Researcher: The target is FMN reductase from Propionibacteriaceae: MSSARQVVVVSGNPRPGSRTSTIATRLAAELGTPQVIELGELAPEFFAADSVAIDAARKSVAEADVLVVATPSYKGSFTGLLKVFLDGFGTGALAGRDVHPVVLAASPAHVGSTTEHLQVVLSELGLQVVPGLALTEEDLVRVDALIAEVAADER

The starting nanobody is: QVQLQESGGGLVQPGGSLRLSCAASGSISSIFSMGWYRQVPGKERELVATIDIFGITYFADSARGRFTISRGNAKNTVYLQMNNLKPEDTAVYYCWSESISLTEPDTWGQGTQVTVSS

A model of the two together, with the target as the first chain:
Amino acid sequence: MSSARQVVVVSGNPRPGSRTSTIATRLAAELGTPQVIELGELAPEFFAADSVAIDAARKSVAEADVLVVATPSYKGSFTGLLKVFLDGFGTGALAGRDVHPVVLAASPAHVGSTTEHLQVVLSELGLQVVPGLALTEEDLVRVDALIAEVAADER
Amino acid sequence: QVQLQESGGGLVQPGGSLRLSCAASGSISSIFSMGWYRQVPGKERELVATIDIFGITYFADSARGRFTISRGNAKNTVYLQMNNLKPEDTAVYYCWSESISLTEPDTWGQGTQVTVSS
């Protein structure tokens, strides 16, 4: 029996093991016990009639104590892969949980737009959006310090 | 401007082991991840294993449980320990690196042949 919080990471990057995924996992490890959902591994199943794997992944999200939802910026927004996964939850279905968004983008403008777009969707699901990571490549050189700041603020 | 140099390939019997090494040079402070891909002639290059600056690893299903990946003390060298090798593991193995820069292309080594003779 674990006394540690269960932190579920949803990585919206199509490539498993991406910078997106591993930065989010590192943050989650400071918050509790991470469980990582690599949406890239689920991608072939999203348009099938039924998927046990996607159903299990959404159940894990619904049962999490804390969420970390991570995405690169594609076309100034979060990935379509992440959107199709999140669309499977009803409005307000995830109420009562904190979510730390993690956004990586090449430019500050795309970090800003992607973070804004993602926060709207996460809020529609009932999640309490709390401070996460909004990173350009310049920020990645000091990513350990930024992770520590987020973890310290949560207490 | 990272250059990657592989070593350690060769011929081995089924069930045997090999250790591949990859040394990075040049702009090594810019490396976020290193790892290994492999390619069988006529097929696409496939991921084998990666390790990032946090020490977090990822393994393809074909490698999980039999291979391990690690970094050297200076963090510019990566090792792939391959155990219980099978004829299906025969391929050219390429060292690979991913930059901290979100716009730079990945870097590839020249490849080292691994042959598992049955």

Modeller: All the structures and binding outcomes here are computed predictions, not measurements.

Researcher: What does Phe32His + Tyr58Phe do to the nanobody?

Modeller: Predicted affinity falls sharply. Originally, Phe32 in CDR1 rests against target Arg19 and Ile23, while Tyr58 in CDR2 hydrogen-bonds to target Glu41. Histidine is more polar and phenylalanine lacks the bonding hydroxyl, so either could hurt, but the variant cannot be placed reliably.

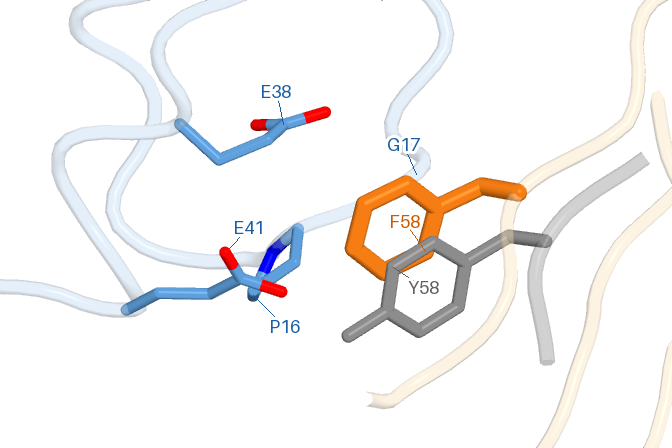
Tyr58Phe near target Pro16, Gly17 and Glu41, with the old side chain gray, the new one orange and target residues blue. Each close-up shows one of several predicted models, with close polar atoms joined by dashes; a bond that most other predictions lack is treated as absent in the text.

Researcher: And Ile56Val + Tyr58Glu + Leu102Tyr + Thr103Ile?

Modeller: There is a large fall in predicted affinity, with no dependable complex. Glu58 may repel target Glu41, and tyrosine may crowd the site beside target Leu104, Ala105 and Ala106 that CDR3's Leu102 occupied.

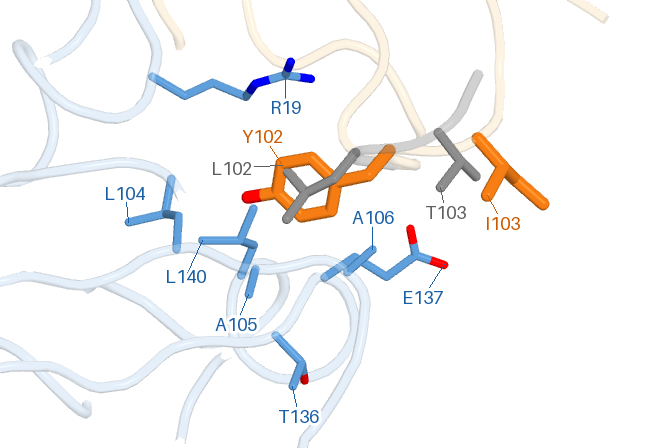
Leu102Tyr + Thr103Ile overlaid on the earlier pose, near target Leu104, Ala106 and Glu137.

Researcher: What about Phe54Leu + Ile56Val + Ser99Thr + Ile100Asn?

Modeller: Predicted affinity rises, making this the working design. In CDR2, Leu54 keeps target Ile23 and Arg26 but trades Val143 and Asp144 for Ile147. In CDR3, Asn100 keeps target Leu140 and loses Val141. Val56 and Thr99 preserve their predecessors' contacts. Leucine may fit the helices better, though with several contacts lost, the gain has no obvious explanation.

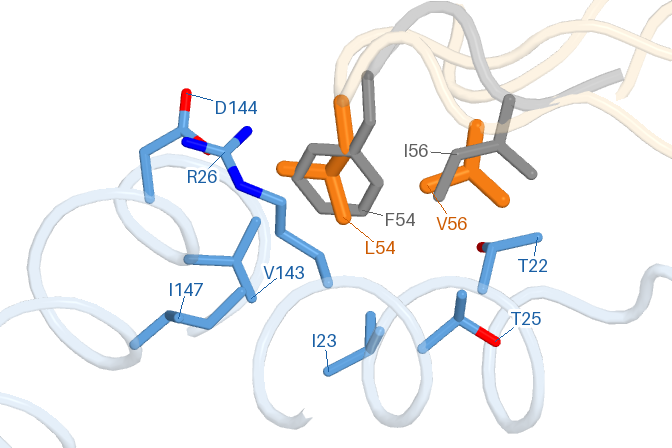
Phe54Leu + Ile56Val beside target Thr22, Ile23, Arg26 and Ile147.

Researcher: How does Phe32Lys + Trp96Tyr fare?

Modeller: Predicted affinity falls steeply, and the binding position is uncertain. Lysine would replace a ring lying against target Arg19, Ile23 and Leu140 with a positive charge. Tyrosine may also cover target Arg15 less well than CDR3's Trp96.

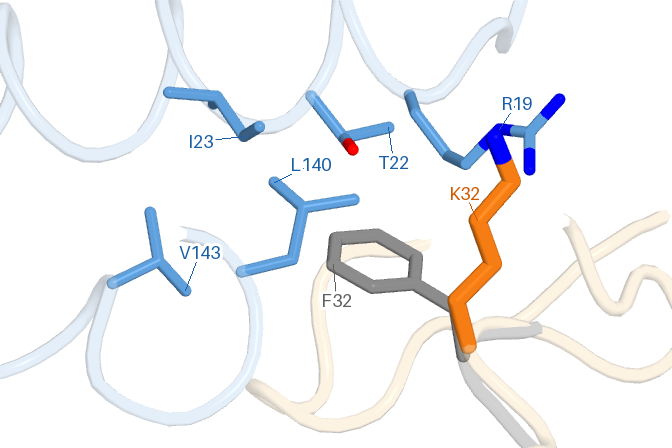
Phe32Lys overlaid on the earlier pose, near target Arg19, Ile23 and Leu140.

Researcher: And Ile28Ser + Ser33Ala + Thr99Ser + Leu102Glu?

Modeller: This variant falls far in predicted affinity and has no reliable placement. CDR1 positions 28 and 33 had no consistent contacts. Glu102 is my suspect, since it would bring negative charge to a largely nonpolar patch beside target Glu137.

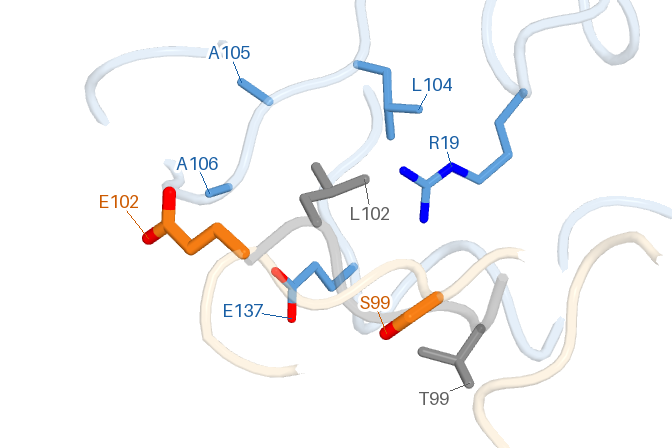
Leu102Glu + Thr99Ser overlaid on the earlier pose, near target Arg19, Leu104 and Glu137.

Researcher: What happens with Leu54Tyr + Thr99Pro + Asn100Met + Leu102Glu?

Modeller: Again predicted affinity falls heavily, leaving the geometry unresolved. Besides the charge on Glu102, proline could distort the backbone through which Thr99 hydrogen-bonds to target Arg19.

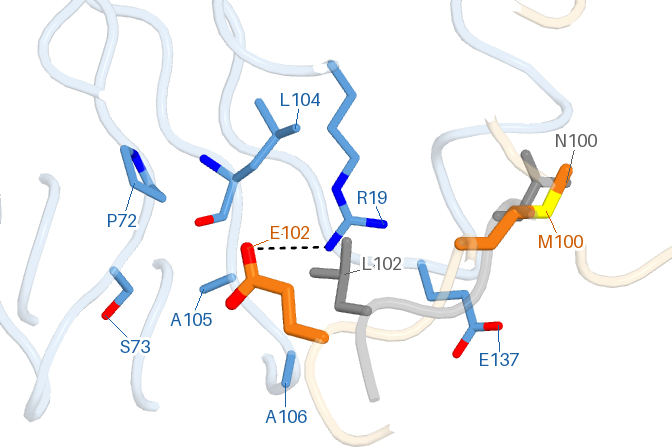
Leu102Glu + Asn100Met near target Arg19, Leu104 and Glu137.

Researcher: What about Leu54Phe + Asn100Ile, restoring two starting residues?

Modeller: Predicted affinity falls a long way. Phe54 meets target Val143 and Asp144 instead of Ile23 and Ile147, and Ile100 only grazes target Leu140. Because Val56 and Thr99 remain, this suggests that Leu54, Asn100 or both mattered to the earlier gain.

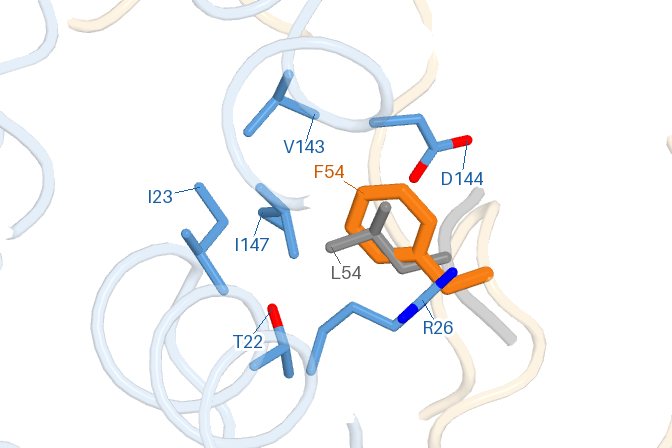
Leu54Phe among target Ile23, Arg26, Val143, Asp144 and Ile147.

Researcher: And Glu98Tyr + Asn100Ser?

Modeller: The fall in predicted affinity is large. Glu98 in CDR3 forms salt bridges with target Arg15 and Arg19, which neutral tyrosine cannot replace. That is a plausible cause, though the new contacts are uncertain and Ser100 may contribute.

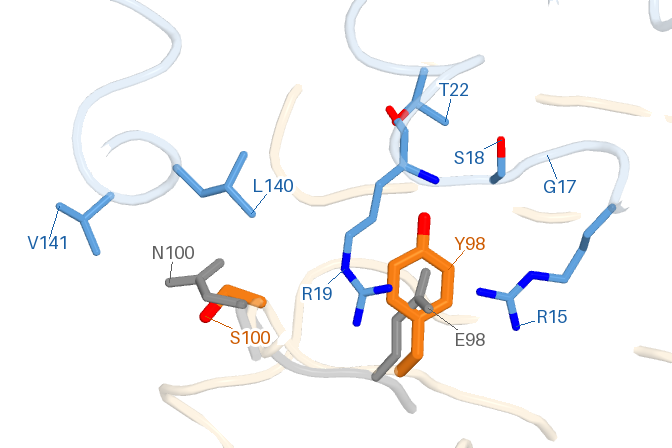
Glu98Tyr + Asn100Ser near target Arg15, Arg19 and Leu140.

Researcher: How about Trp96Glu + Asn100Ala?

Modeller: Predicted affinity falls sharply, and no trustworthy arrangement emerges. Glutamate could in principle pair with target Arg15, but it sacrifices the broad ring that lay there. Alanine also offers target Leu140 less surface.

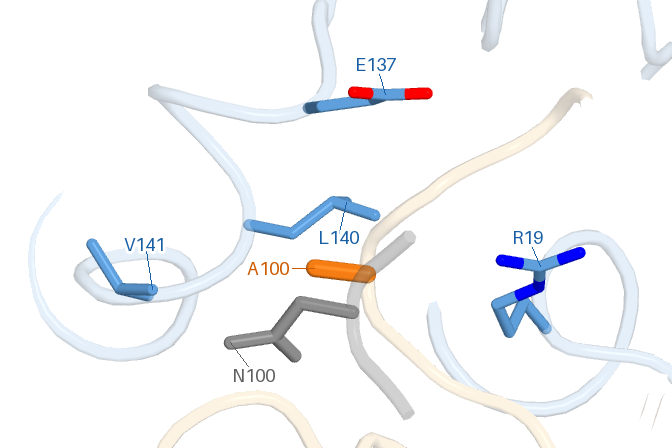
Asn100Ala near target Glu137, Leu140 and Val141.

Researcher: What does Val56Trp + Ser101Gln do?

Modeller: It brings a steep fall in predicted affinity. Trp56 reaches target Ala29 but leaves Thr22, and the nanobody's Asp52 and Leu54 lose contacts too, suggesting that the bulk displaces CDR2. Gln101 also loses the backbone hydrogen bond that serine made to target Arg19.

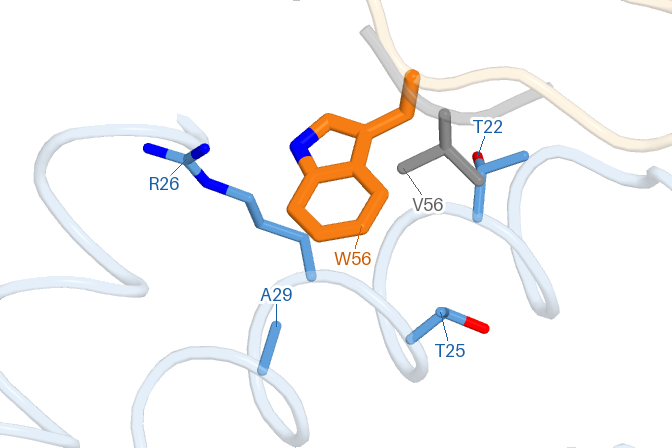
Val56Trp beside target Thr22, Thr25, Arg26 and Ala29.

Researcher: And Asp52Ser + Val56Thr?

Modeller: Predicted affinity rises, and both mutations join the working design. Ser52 still touches target Thr22, without aspartate's hydrogen bond, while Thr56 keeps target Thr22 and Thr25 but loses Arg26. The nanobody's Phe32 and Leu54 now reach Thr22 too, so small, neutral side chains may let this helix settle closer.

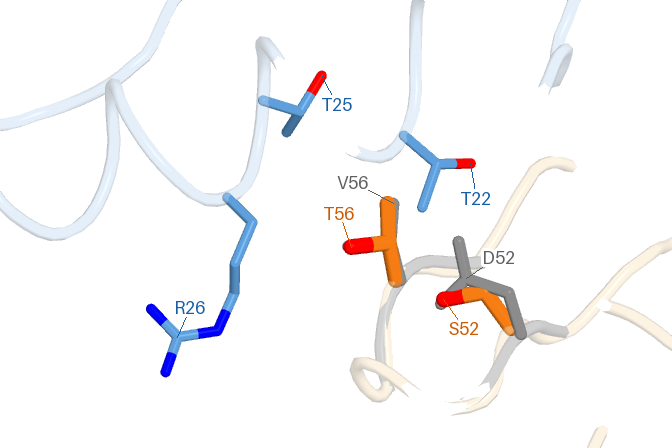
Asp52Ser + Val56Thr beside target Thr22, Thr25 and Arg26.

Researcher: What about Thr50Arg + Leu54Gln + Tyr58Leu + Glu98Asp?

Modeller: Predicted affinity falls greatly, with no credible placement. Gln54 would put a polar group against target Ile23 and Val143, Leu58 cannot keep the side-chain bond to target Glu41, and Asp98 has less reach toward the target arginines. Their effects, and that of the bulky Arg50, cannot be separated.

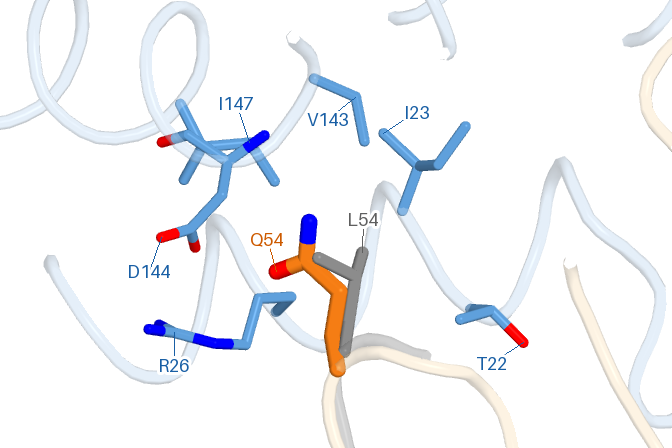
Leu54Gln overlaid on the earlier pose, near target Ile23, Arg26 and Val143.

Researcher: How does Tyr58Phe + Thr103Leu compare?

Modeller: Predicted affinity falls. Phe58 keeps target Gly17 but loses Pro16 and the hydrogen bond to Glu41. In CDR3, Leu103 gains target Ala106 where threonine only brushed Glu137, apparently too little to compensate.

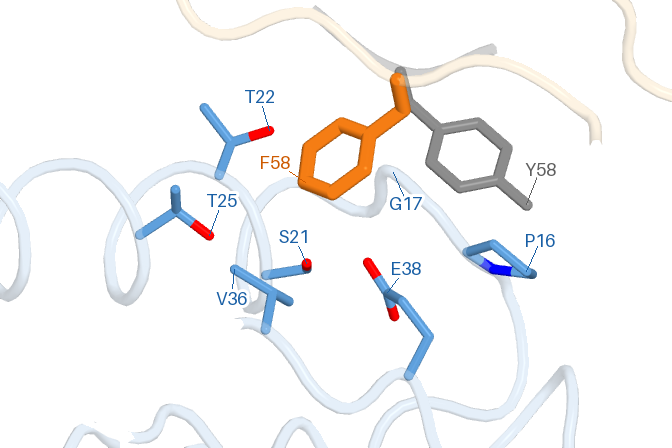
Tyr58Phe near target Pro16, Gly17 and Glu38.

Researcher: And Phe32Ser + Thr56Pro + Glu98Ala + Thr99Ser?

Modeller: A large fall in predicted affinity follows, and the complex is unresolved. Target Arg19 would lose both the Phe32 ring and the Glu98 charge, while proline could bend CDR2.

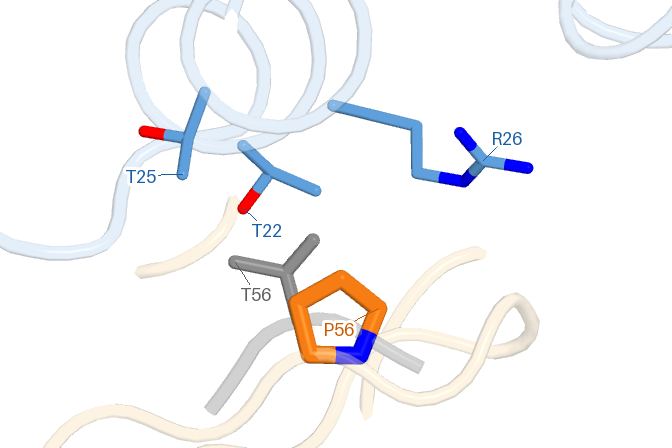
Thr56Pro overlaid on the earlier pose, beside target Thr22, Thr25 and Arg26.

Researcher: What happens with Asn100Leu + Leu102Asn?

Modeller: Predicted affinity falls steeply. There is no reliable structure to explain it, but polar Asn102 probably suits target Leu104, Ala105 and Ala106 poorly, and a leucine at position 100 does not rescue the variant.

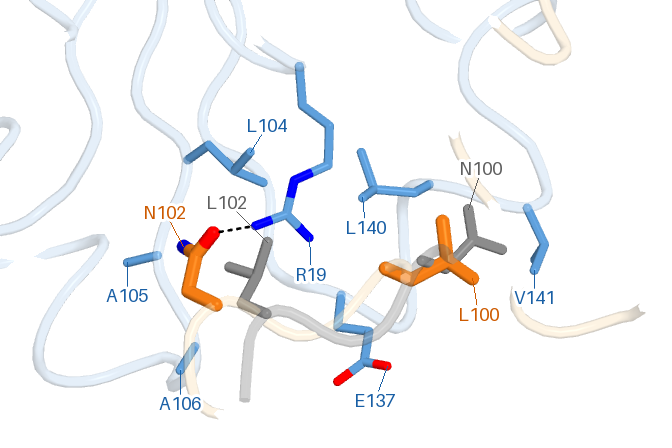
Asn100Leu + Leu102Asn near target Leu104, Ala105, Ala106 and Leu140.

Researcher: And Thr50Ile + Tyr58Trp?

Modeller: Predicted affinity rises, so the working design takes both. In CDR2, Ile50 sits against target Gly17, which threonine only skimmed. Trp58 retains target Pro16, Gly17 and the Glu41 hydrogen bond, offering a larger ring that still carries a donor. Thr56 also gains a hydrogen bond to target Thr22 and contact with Arg26. Either mutation could be responsible.

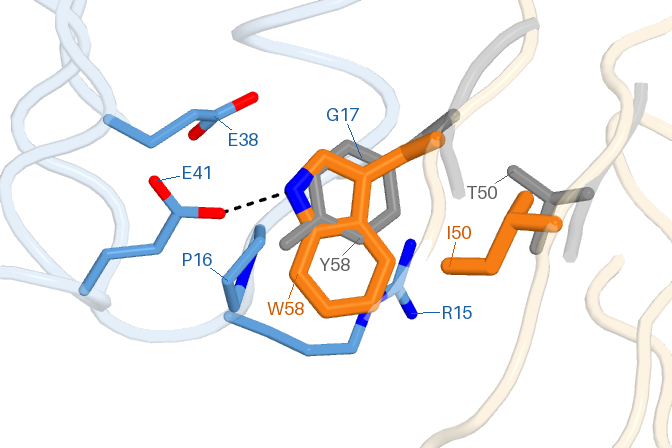
Thr50Ile + Tyr58Trp near target Pro16, Gly17 and Glu41.

Researcher: Which design is best overall?

Modeller: The one carrying Thr50Ile + Asp52Ser + Phe54Leu + Ile56Thr + Tyr58Trp + Ser99Thr + Ile100Asn. Its predicted affinity is far above the starting nanobody's, and its interface is modelled with confidence.

Its sequence is: QVQLQESGGGLVQPGGSLRLSCAASGSISSIFSMGWYRQVPGKERELVAIISILGTTWFADSARGRFTISRGNAKNTVYLQMNNLKPEDTAVYYCWSETNSLTEPDTWGQGTQVTVSS

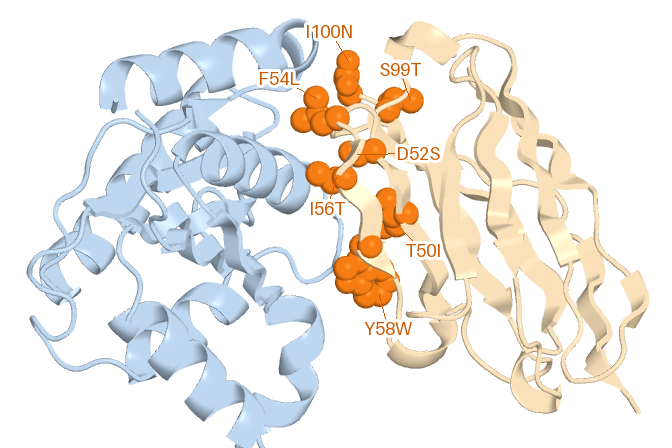
The whole final complex, with the target pale blue, the nanobody pale orange and side chains that differ from the start as orange spheres.

Researcher: So what does this target want from a binder?

Modeller: Mutations always came in groups, so individual preferences are inferences. Around target Arg15 and Arg19, the predictions favor Glu98 for salt bridges, flanked by aromatic Phe32 and Trp96, with backbone hydrogen bonds from positions 99 and 101. They also favor nonpolar Leu102 against target residues 104 to 106, and Asn100 beside target Leu140.

Along the target's Thr22 helix, they favor small, neutral Ser52 and Thr56 with aliphatic Leu54. At the target's Pro16 and Gly17 loop, they favor Ile50 and an aromatic residue at 58 that can donate a hydrogen bond to target Glu41, which also pairs with the nanobody's framework Arg64.

They argue against polar or charged replacements for Phe32 and Leu102, losing Trp96 or Glu98, large rings at 54 or 56, proline at 56 or 99, and removing the donor at 58.